Nanobody variants against head decoration protein

Target, head decoration protein: MKDYGKAENINFLASSKYVSYTYQISDEDVTANEQGRKIVKAGTPYPANDATAIGIVFTDTDVTQGPQPGAVLVDAWILEARLPVALAAAAKTSLAAKSDIKFKQNV

Starting nanobody, numbered sequentially along the chain: QLQLVESGGGLVQAGGSLRLSCTASGSTFSIGWFRQGPGKEREFVAYIRWKDGSTYYADSVKGRFTISRDNAKNTLYLQMNSLKSEDTAVYYCAAQLGPYSFFDVWGKGTRVTVSS

Modelled complex:
């Protein structure tokens, strides 16, 4: 049984309704932390924080040993202020065009 | 530590052109330009993804500005044509160090003034 849907991984969701798909999460250009692990954090744009974004990484994904499958939100309401990294304007525009990700700012 | 140095700012009449340069001391995932006009918040202008050269532009500058690079000189350029008074701003070079980062490294900026 895979580790699923823990509360610590959904604190930026504004609603319990969401859709995610499994994607290959690349280790390309991912910097290792102080423990030597390459972590793609939940709440970051996938595949990059730029005009290629198609979703939001749902759960922390450890890519230290190379690319790994990971869940990516493609339909969700997101509390932008709770994200671990500021979204680039290009990423927000891409998400609006390529996904059903929506941002809630007046909650 | 990565450093970014801008140059090429100056005074230009509306309808004119300028070319800005930004030299990077190291590798980046993406690098681009932001600007801050008088009394305004900093806004995105354009970026280039270093590995494949793909570009993205803010709607306000599409068709007038062109971002490009010289890999040998590790230098980013912004060609600004058909300048308008609303393009008056301090222009900043900024870099994204990885695909999941924001633009976290910034130059000191170069001033562009467009006179009527």
């Amino acid at each position: 049984m895979k580790d699923y849907g823990k509360a610590e991984n959904i604190n930026f969701l504004a609603s319990s309704k969401y859709v995610s798909y499994t994607y290959q999460i690349s280790d390309e250009d991912v910097t290792a932390n102080e423990q030597g692990r390459k972590i793609v954090k939940a709440g970051t744009p996938y595949p990059a924080n730029d005009a290629t974004a198609i979703g939001i990484v749902f759960t922390d994904t450890d890519v230290t040993q190379g690319p790994q499958p990971g869940a990516v939100l493609v339909d969700a309401w997101i509390l932008e202020a709770r994200l671990p990294v500021a979204l680039a304007a290009a990423a927000k525009t891409s998400l609006a065009a390529k996904s059903d990700i929506k941002f809630k700012q007046n909650v | 530590q990565l450093q970014l140095v801008e140059s090429g700012g100056g005074l230009v009449q509306a309808g004119g052109s300028l070319r800005l340069s930004c030299t990077a001391s190291g590798s980046t995932f993406s690098i681009g330009w932001f600007r801050q006009g008088p009394g305004k918040e900093r806004e995105f202008v354009a970026y280039i993804r270093w590995k494949d050269g793909s570009t993205y532009y803010a709607d306000s500058v599409k068709g007038r500005f062109t971002i490009s690079r010289d890999n040998a000189k590790n230098t980013l350029y912004l060609q600004m044509n058909s300048l308008k008074s609303e393009d008056t701003a301090v222009y900043y070079c900024a870099a994204q160090l990885g695909p999941y980062s924001f633009f976290d490294v910034w130059g000191k900026g170069t001033r562009v003034t467009v006179s009527s």

All structures and binding changes here are computational predictions, not experimental observations.

1. Binder T28 has no steady target contact, while the backbone of S101 hydrogen-bonds to target N49. True or false: T28A/S101D would outperform the starting nanobody. Result: False, it is predicted to bind far more weakly. No reliable binding arrangement emerges, and this design alone cannot separate the two mutations.

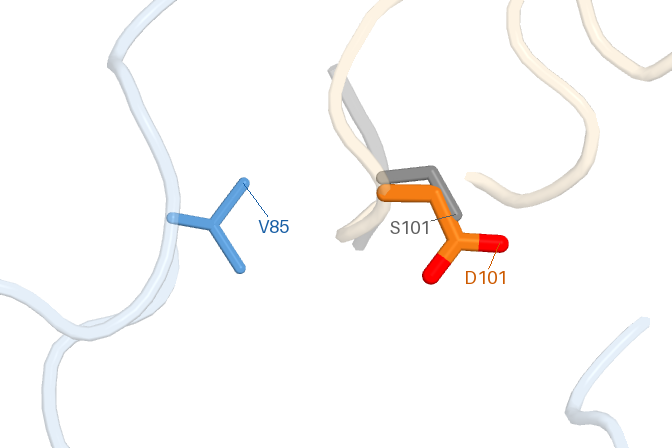
S101D overlaid on the earlier pose near target V85, with the old side chain gray, the new one orange and the target blue. Each close-up shows one of several predicted models, with close polar atoms joined by dashes; only those that persist from model to model count as bonds in the text.

2. S101D alone changes the serine whose backbone bonds to target N49. Does it compromise recognition? Result: Yes, predicted recognition suffers badly. The nanobody cannot be placed with confidence, so in the starting sequence this mutation is damaging even without T28A.

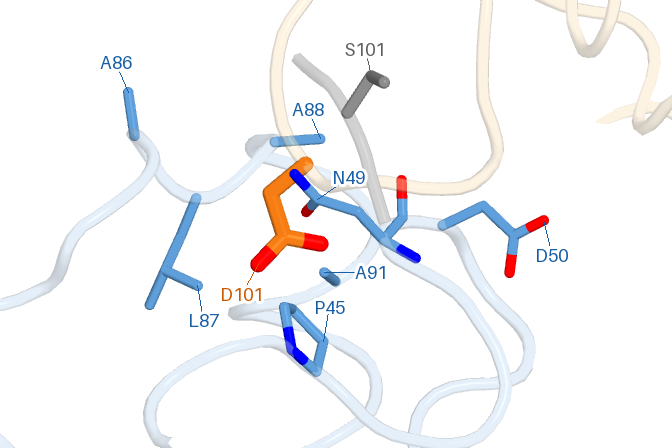
S101D overlaid on the earlier pose, near target P45, N49, D50 and A86 to A88.

3. Binder F102 rests against target loop residues A86, L87 and A88. What would you expect from F102P? Result: Expect much weaker binding, with no dependable model of the complex. Proline probably cannot replace the broad surface of the aromatic ring.

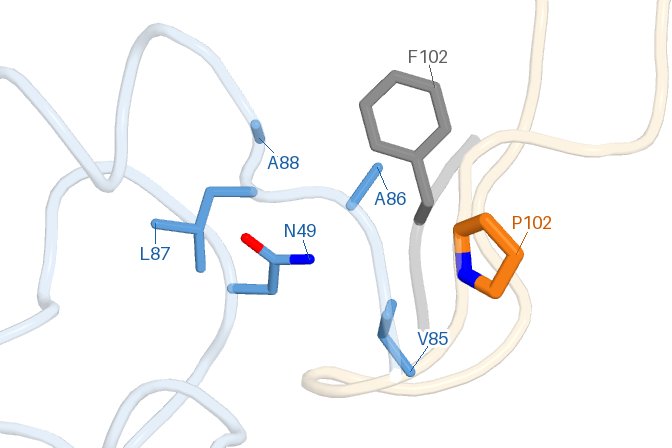
F102P overlaid on the earlier pose, beside target N49 and V85 to A88.

4. Binder P99 lies against target D29 and A48 and shares a backbone hydrogen bond with N49. True or false: P99R would outperform the starting nanobody. Result: True, predicted binding improves greatly, making this the incumbent. Arginine keeps the target A48 and N49 contacts, forms salt bridges with E28 and D29, and hydrogen-bonds to the backbones of E28, D29 and P47. Binder R49 also gains a salt bridge to target D50. A long, positive side chain seems well suited to the acidic loop.

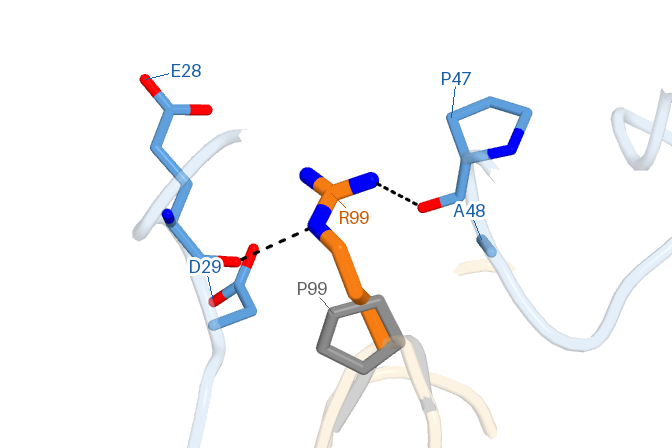
P99R with target E28, D29, P47 and A48.

5. Binder R49 pairs with target D50, and binder R99 with target E28 and D29. Does R49Y/R99F compromise recognition? Result: Yes, severely, according to the prediction. The binding geometry becomes uncertain. Removing both positive charges opposite acidic residues is a plausible cause, though each mutation's share is unknown.

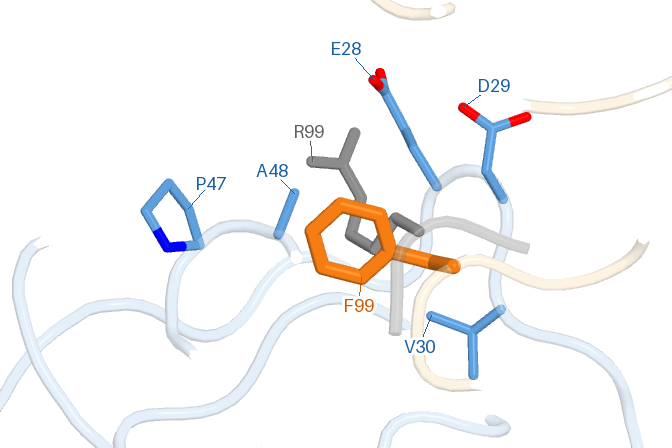
R99F overlaid on the earlier pose, near target E28 to V30, P47 and A48.

6. Binder W50 makes no lasting target contact, and S101 bonds through its backbone to target N49. What would you expect from W50I/S101D? Result: Expect stronger binding; this becomes the incumbent, with R99 retained. I50 also lacks a steady contact, while D101 keeps the N49 bond and adds packing and a hydrogen bond with target T31. Salt bridges from binder R49 to target D50 and from binder R99 to target D29 disappear. Since S101D is harmful in the starting sequence, its effect apparently depends on R99, I50 or both, and neither new mutation can take sole credit.

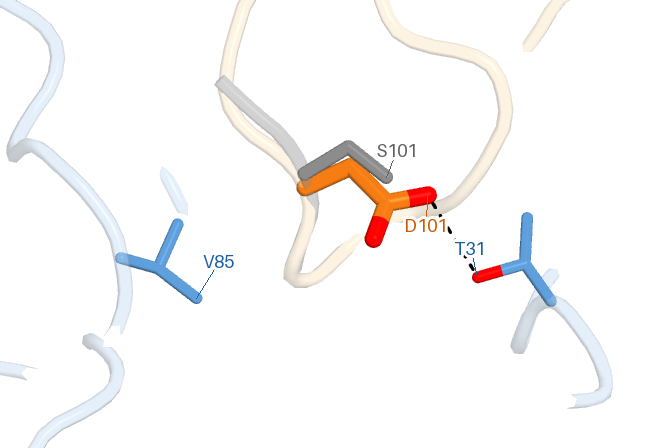
S101D with target T31 and V85.

7. Binder D101 bonds to target T31 and N49, and binder F102 covers target A86 to A88. True or false: D101S/F102P would outperform the incumbent. Result: False, it is predicted to fall far short. Serine only grazes T31 and N49, and proline sits against target V85 and A86. Binder F44 and Y56 lose contacts with target helix residues A89 and T93, respectively. Gains elsewhere, including binder R49's restored salt bridge, apparently cannot compensate.

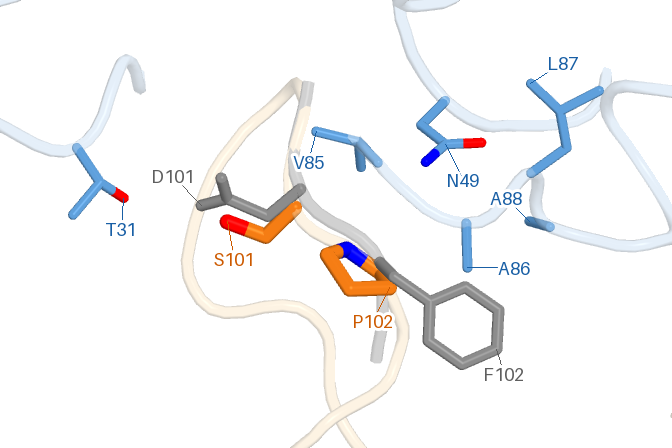
D101S/F102P with target T31, N49 and V85 to A88.

8. Binder R49 only brushes target D50 and T52, while binder F102 lies along target A86 to A88. Does R49Y/F102P compromise recognition? Result: Yes, modelled recognition drops sharply, leaving no trustworthy arrangement. F102P could be enough, given design 3, but the effect of R49Y is not isolated.

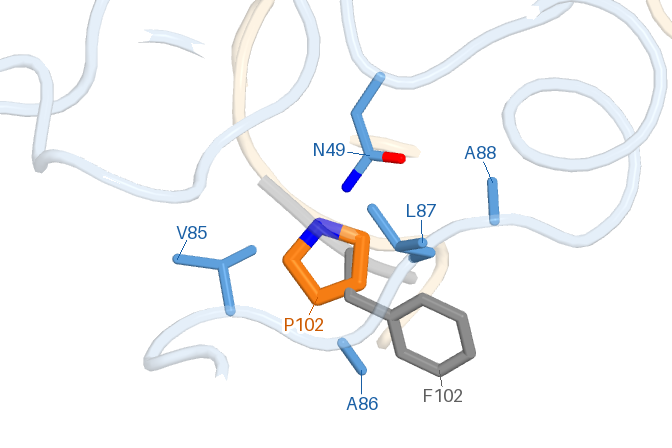
F102P with target N49 and V85 to A88.

9. Binder G98 makes only glancing contact with target D29 and T31. What would you expect from G98Y? Result: Expect far weaker binding. No convincing complex is found, possibly because a large ring has no room here or because the binder loop needs glycine's backbone freedom.

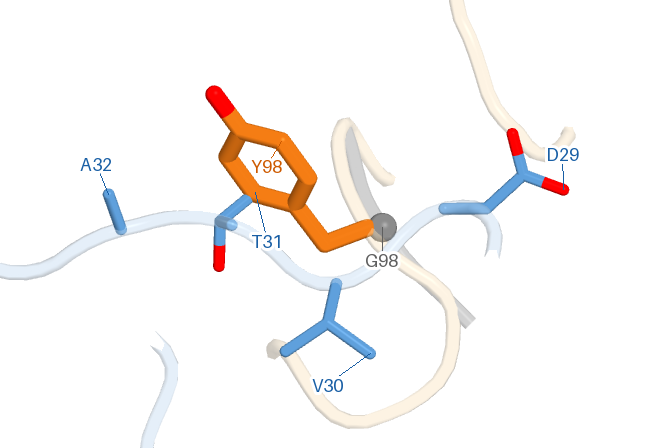
G98Y overlaid on the earlier pose, beside target D29 to A32.

10. Binder Q96 hydrogen-bonds to the backbone of target N49. True or false: Q96L would outperform the incumbent. Result: False, its computed binding is much poorer, and its placement is unresolved. Leucine's side chain cannot form hydrogen bonds, which suggests that this polar link matters.

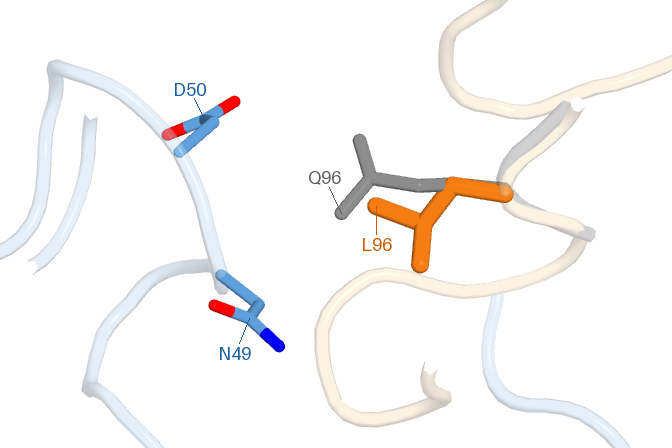
Q96L overlaid on the earlier pose, near target N49 and D50.

11. G98S puts a small side chain on the glycine that skims target D29 and T31. Does it compromise recognition? Result: Yes, the predicted loss is large. Serine makes only faint contact with target D29 to T31. Binder Y56 and D101 lose their respective hydrogen bonds to target T93 and T31, and binder Y100 comes away from target P45. With both serine and tyrosine faring badly, the loop probably needs a shape or close fit that glycine allows.

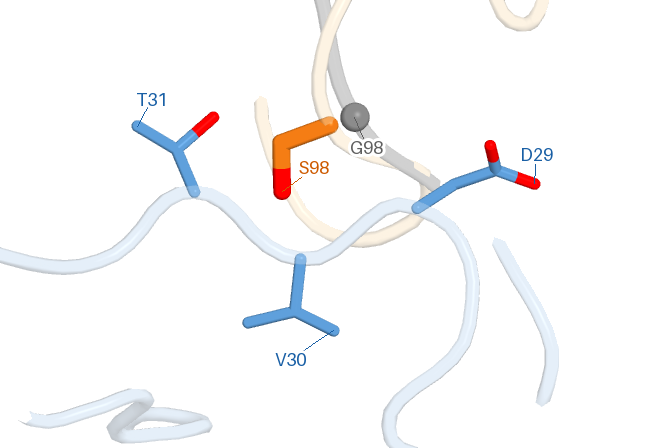
G98S with target D29, V30 and T31.

12. The ring of binder F102 spans target A86, L87 and A88. What would you expect from F102W? Result: Expect weaker binding. Tryptophan retains A86 and A88 but loses L87. Binder F44 and Y56 lose their contacts with target A89 and T93, although binder R49 again pairs with target D50. The larger ring may fit this loop less snugly.

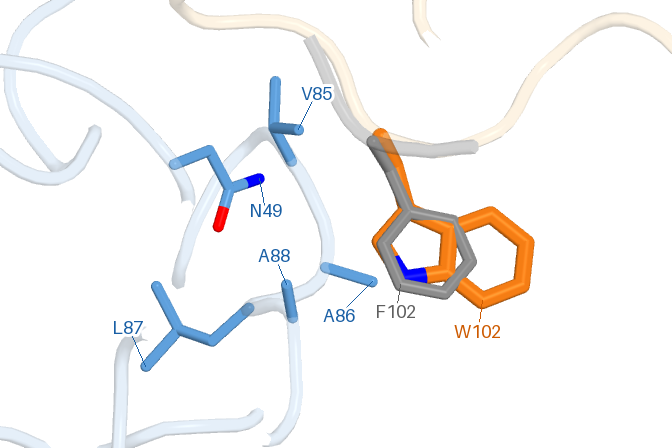
F102W with target N49 and V85 to A88.

13. Binder R99 forms a salt bridge with target E28, bonds to the backbones of E28, D29, P47 and N49, and rests on D29 and A48. True or false: R99K would outperform the incumbent. Result: False, it is predicted to do far worse, with no well-defined binding mode. Positive charge alone seems insufficient, probably because lysine cannot reproduce the hydrogen bonds of arginine's flat guanidinium group.

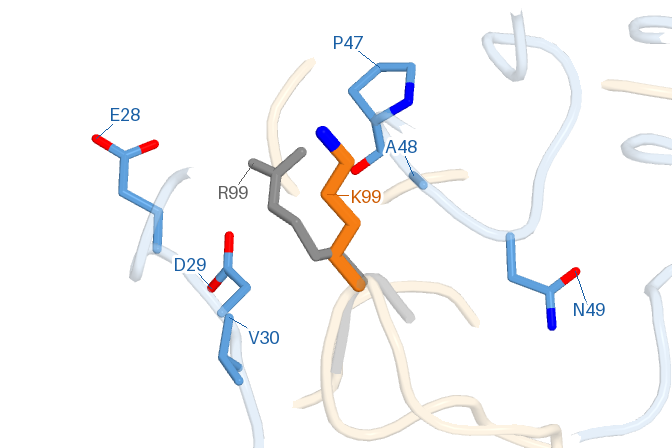
R99K overlaid on the earlier pose, near target E28 to V30 and P47 to N49.

14. F102Y adds a hydroxyl to the binder ring that lies against target A86, L87 and A88. Does it compromise recognition? Result: No, predicted recognition improves, and this becomes the incumbent. Tyrosine touches the same residues. Binder K51 loses its salt bridge to target E28, binder Y56 its bond to target T93, and binder D101 its packing against target T31. These contacts do not explain the gain.

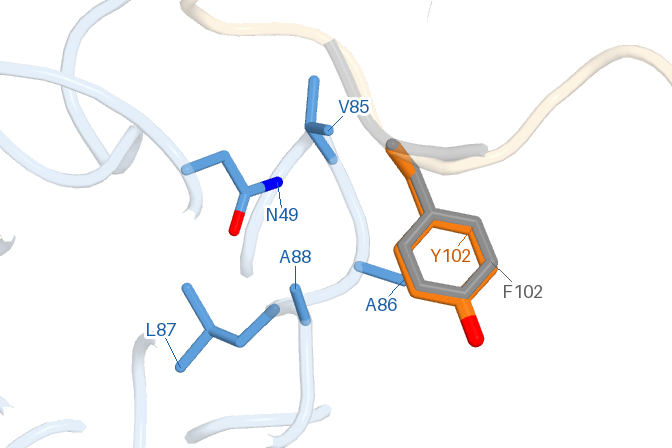
F102Y with target N49 and V85 to A88.

15. Binder F29 leans on target D29 and A48. What would you expect from F29G? Result: Expect much weaker binding, with no reliable placement on the target. Removing the ring likely sacrifices packing across both target loops, and glycine may also loosen the binder's backbone.

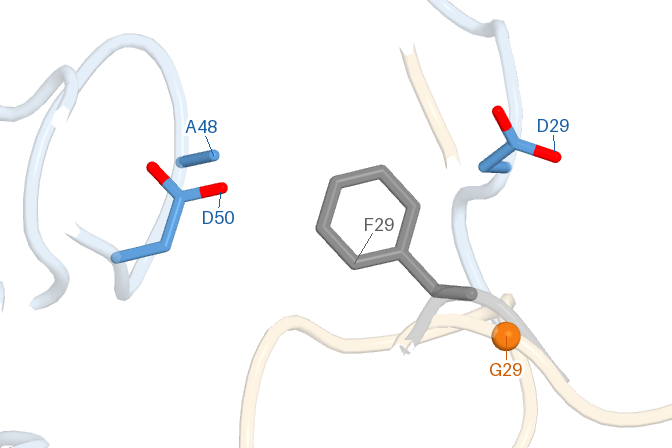
F29G overlaid on the earlier pose, near target D29, A48 and D50.

16. Binder R99 now rests on target D29 and V30 and still bonds to the backbones of E28, D29, P47 and N49. True or false: R99D would outperform the incumbent. Result: False, computed binding is far weaker, and no credible complex emerges. Aspartate is probably repelled by target E28 and D29, and it cannot donate arginine's side-chain hydrogen bonds.

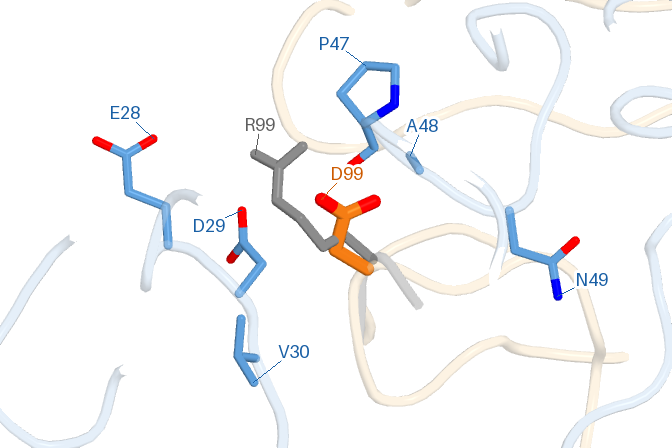
R99D overlaid on the earlier pose, near target E28 to V30 and P47 to N49.

The best-ranked variant is design 14, which carries W50I/P99R/S101D/F102Y and is predicted to bind far better than the start, with a confidently modelled interface.

Final sequence: QLQLVESGGGLVQAGGSLRLSCTASGSTFSIGWFRQGPGKEREFVAYIRIKDGSTYYADSVKGRFTISRDNAKNTLYLQMNSLKSEDTAVYYCAAQLGRYDYFDVWGKGTRVTVSS

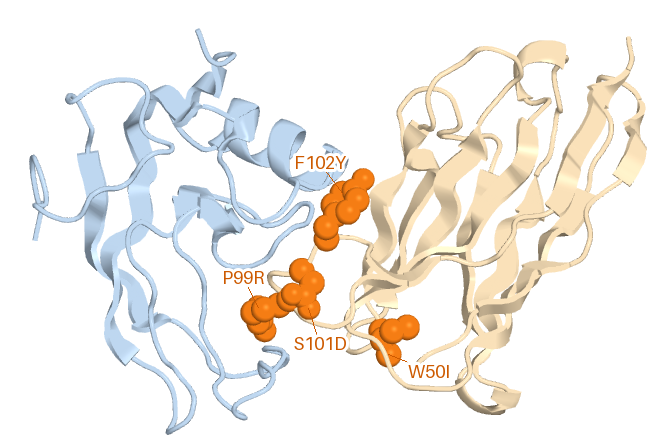
The final complex, with the target pale blue, the binder pale orange and the W50I/P99R/S101D/F102Y side chains as orange spheres.

What does this target want from a binder? The predictions favor arginine at binder position 99, linking the target's acidic E28 to V30 loop with its P47 to N49 loop; proline, lysine and aspartate all do much worse. They also favor glycine at 98, hydrogen-bonding glutamine at 96 and a packing ring at 29. At 102, opposite target A86 to A88, tyrosine ranks above phenylalanine, while tryptophan and especially proline are best avoided. Aspartate at 101 reaches target T31, but is supported only in combination with R99 and I50.

The rest of the modelled interface is never varied. Binder Y100 lies on target V30, V40, T44, P45 and P47, and binder K51 pairs with target D29. Binder aromatics F44, Y47 and Y56 together cover target D50, A51 and the helix at A89 and A90. Overall, the predictions favor well-fitted rings surrounding hydrogen bonds to the target's loop backbones.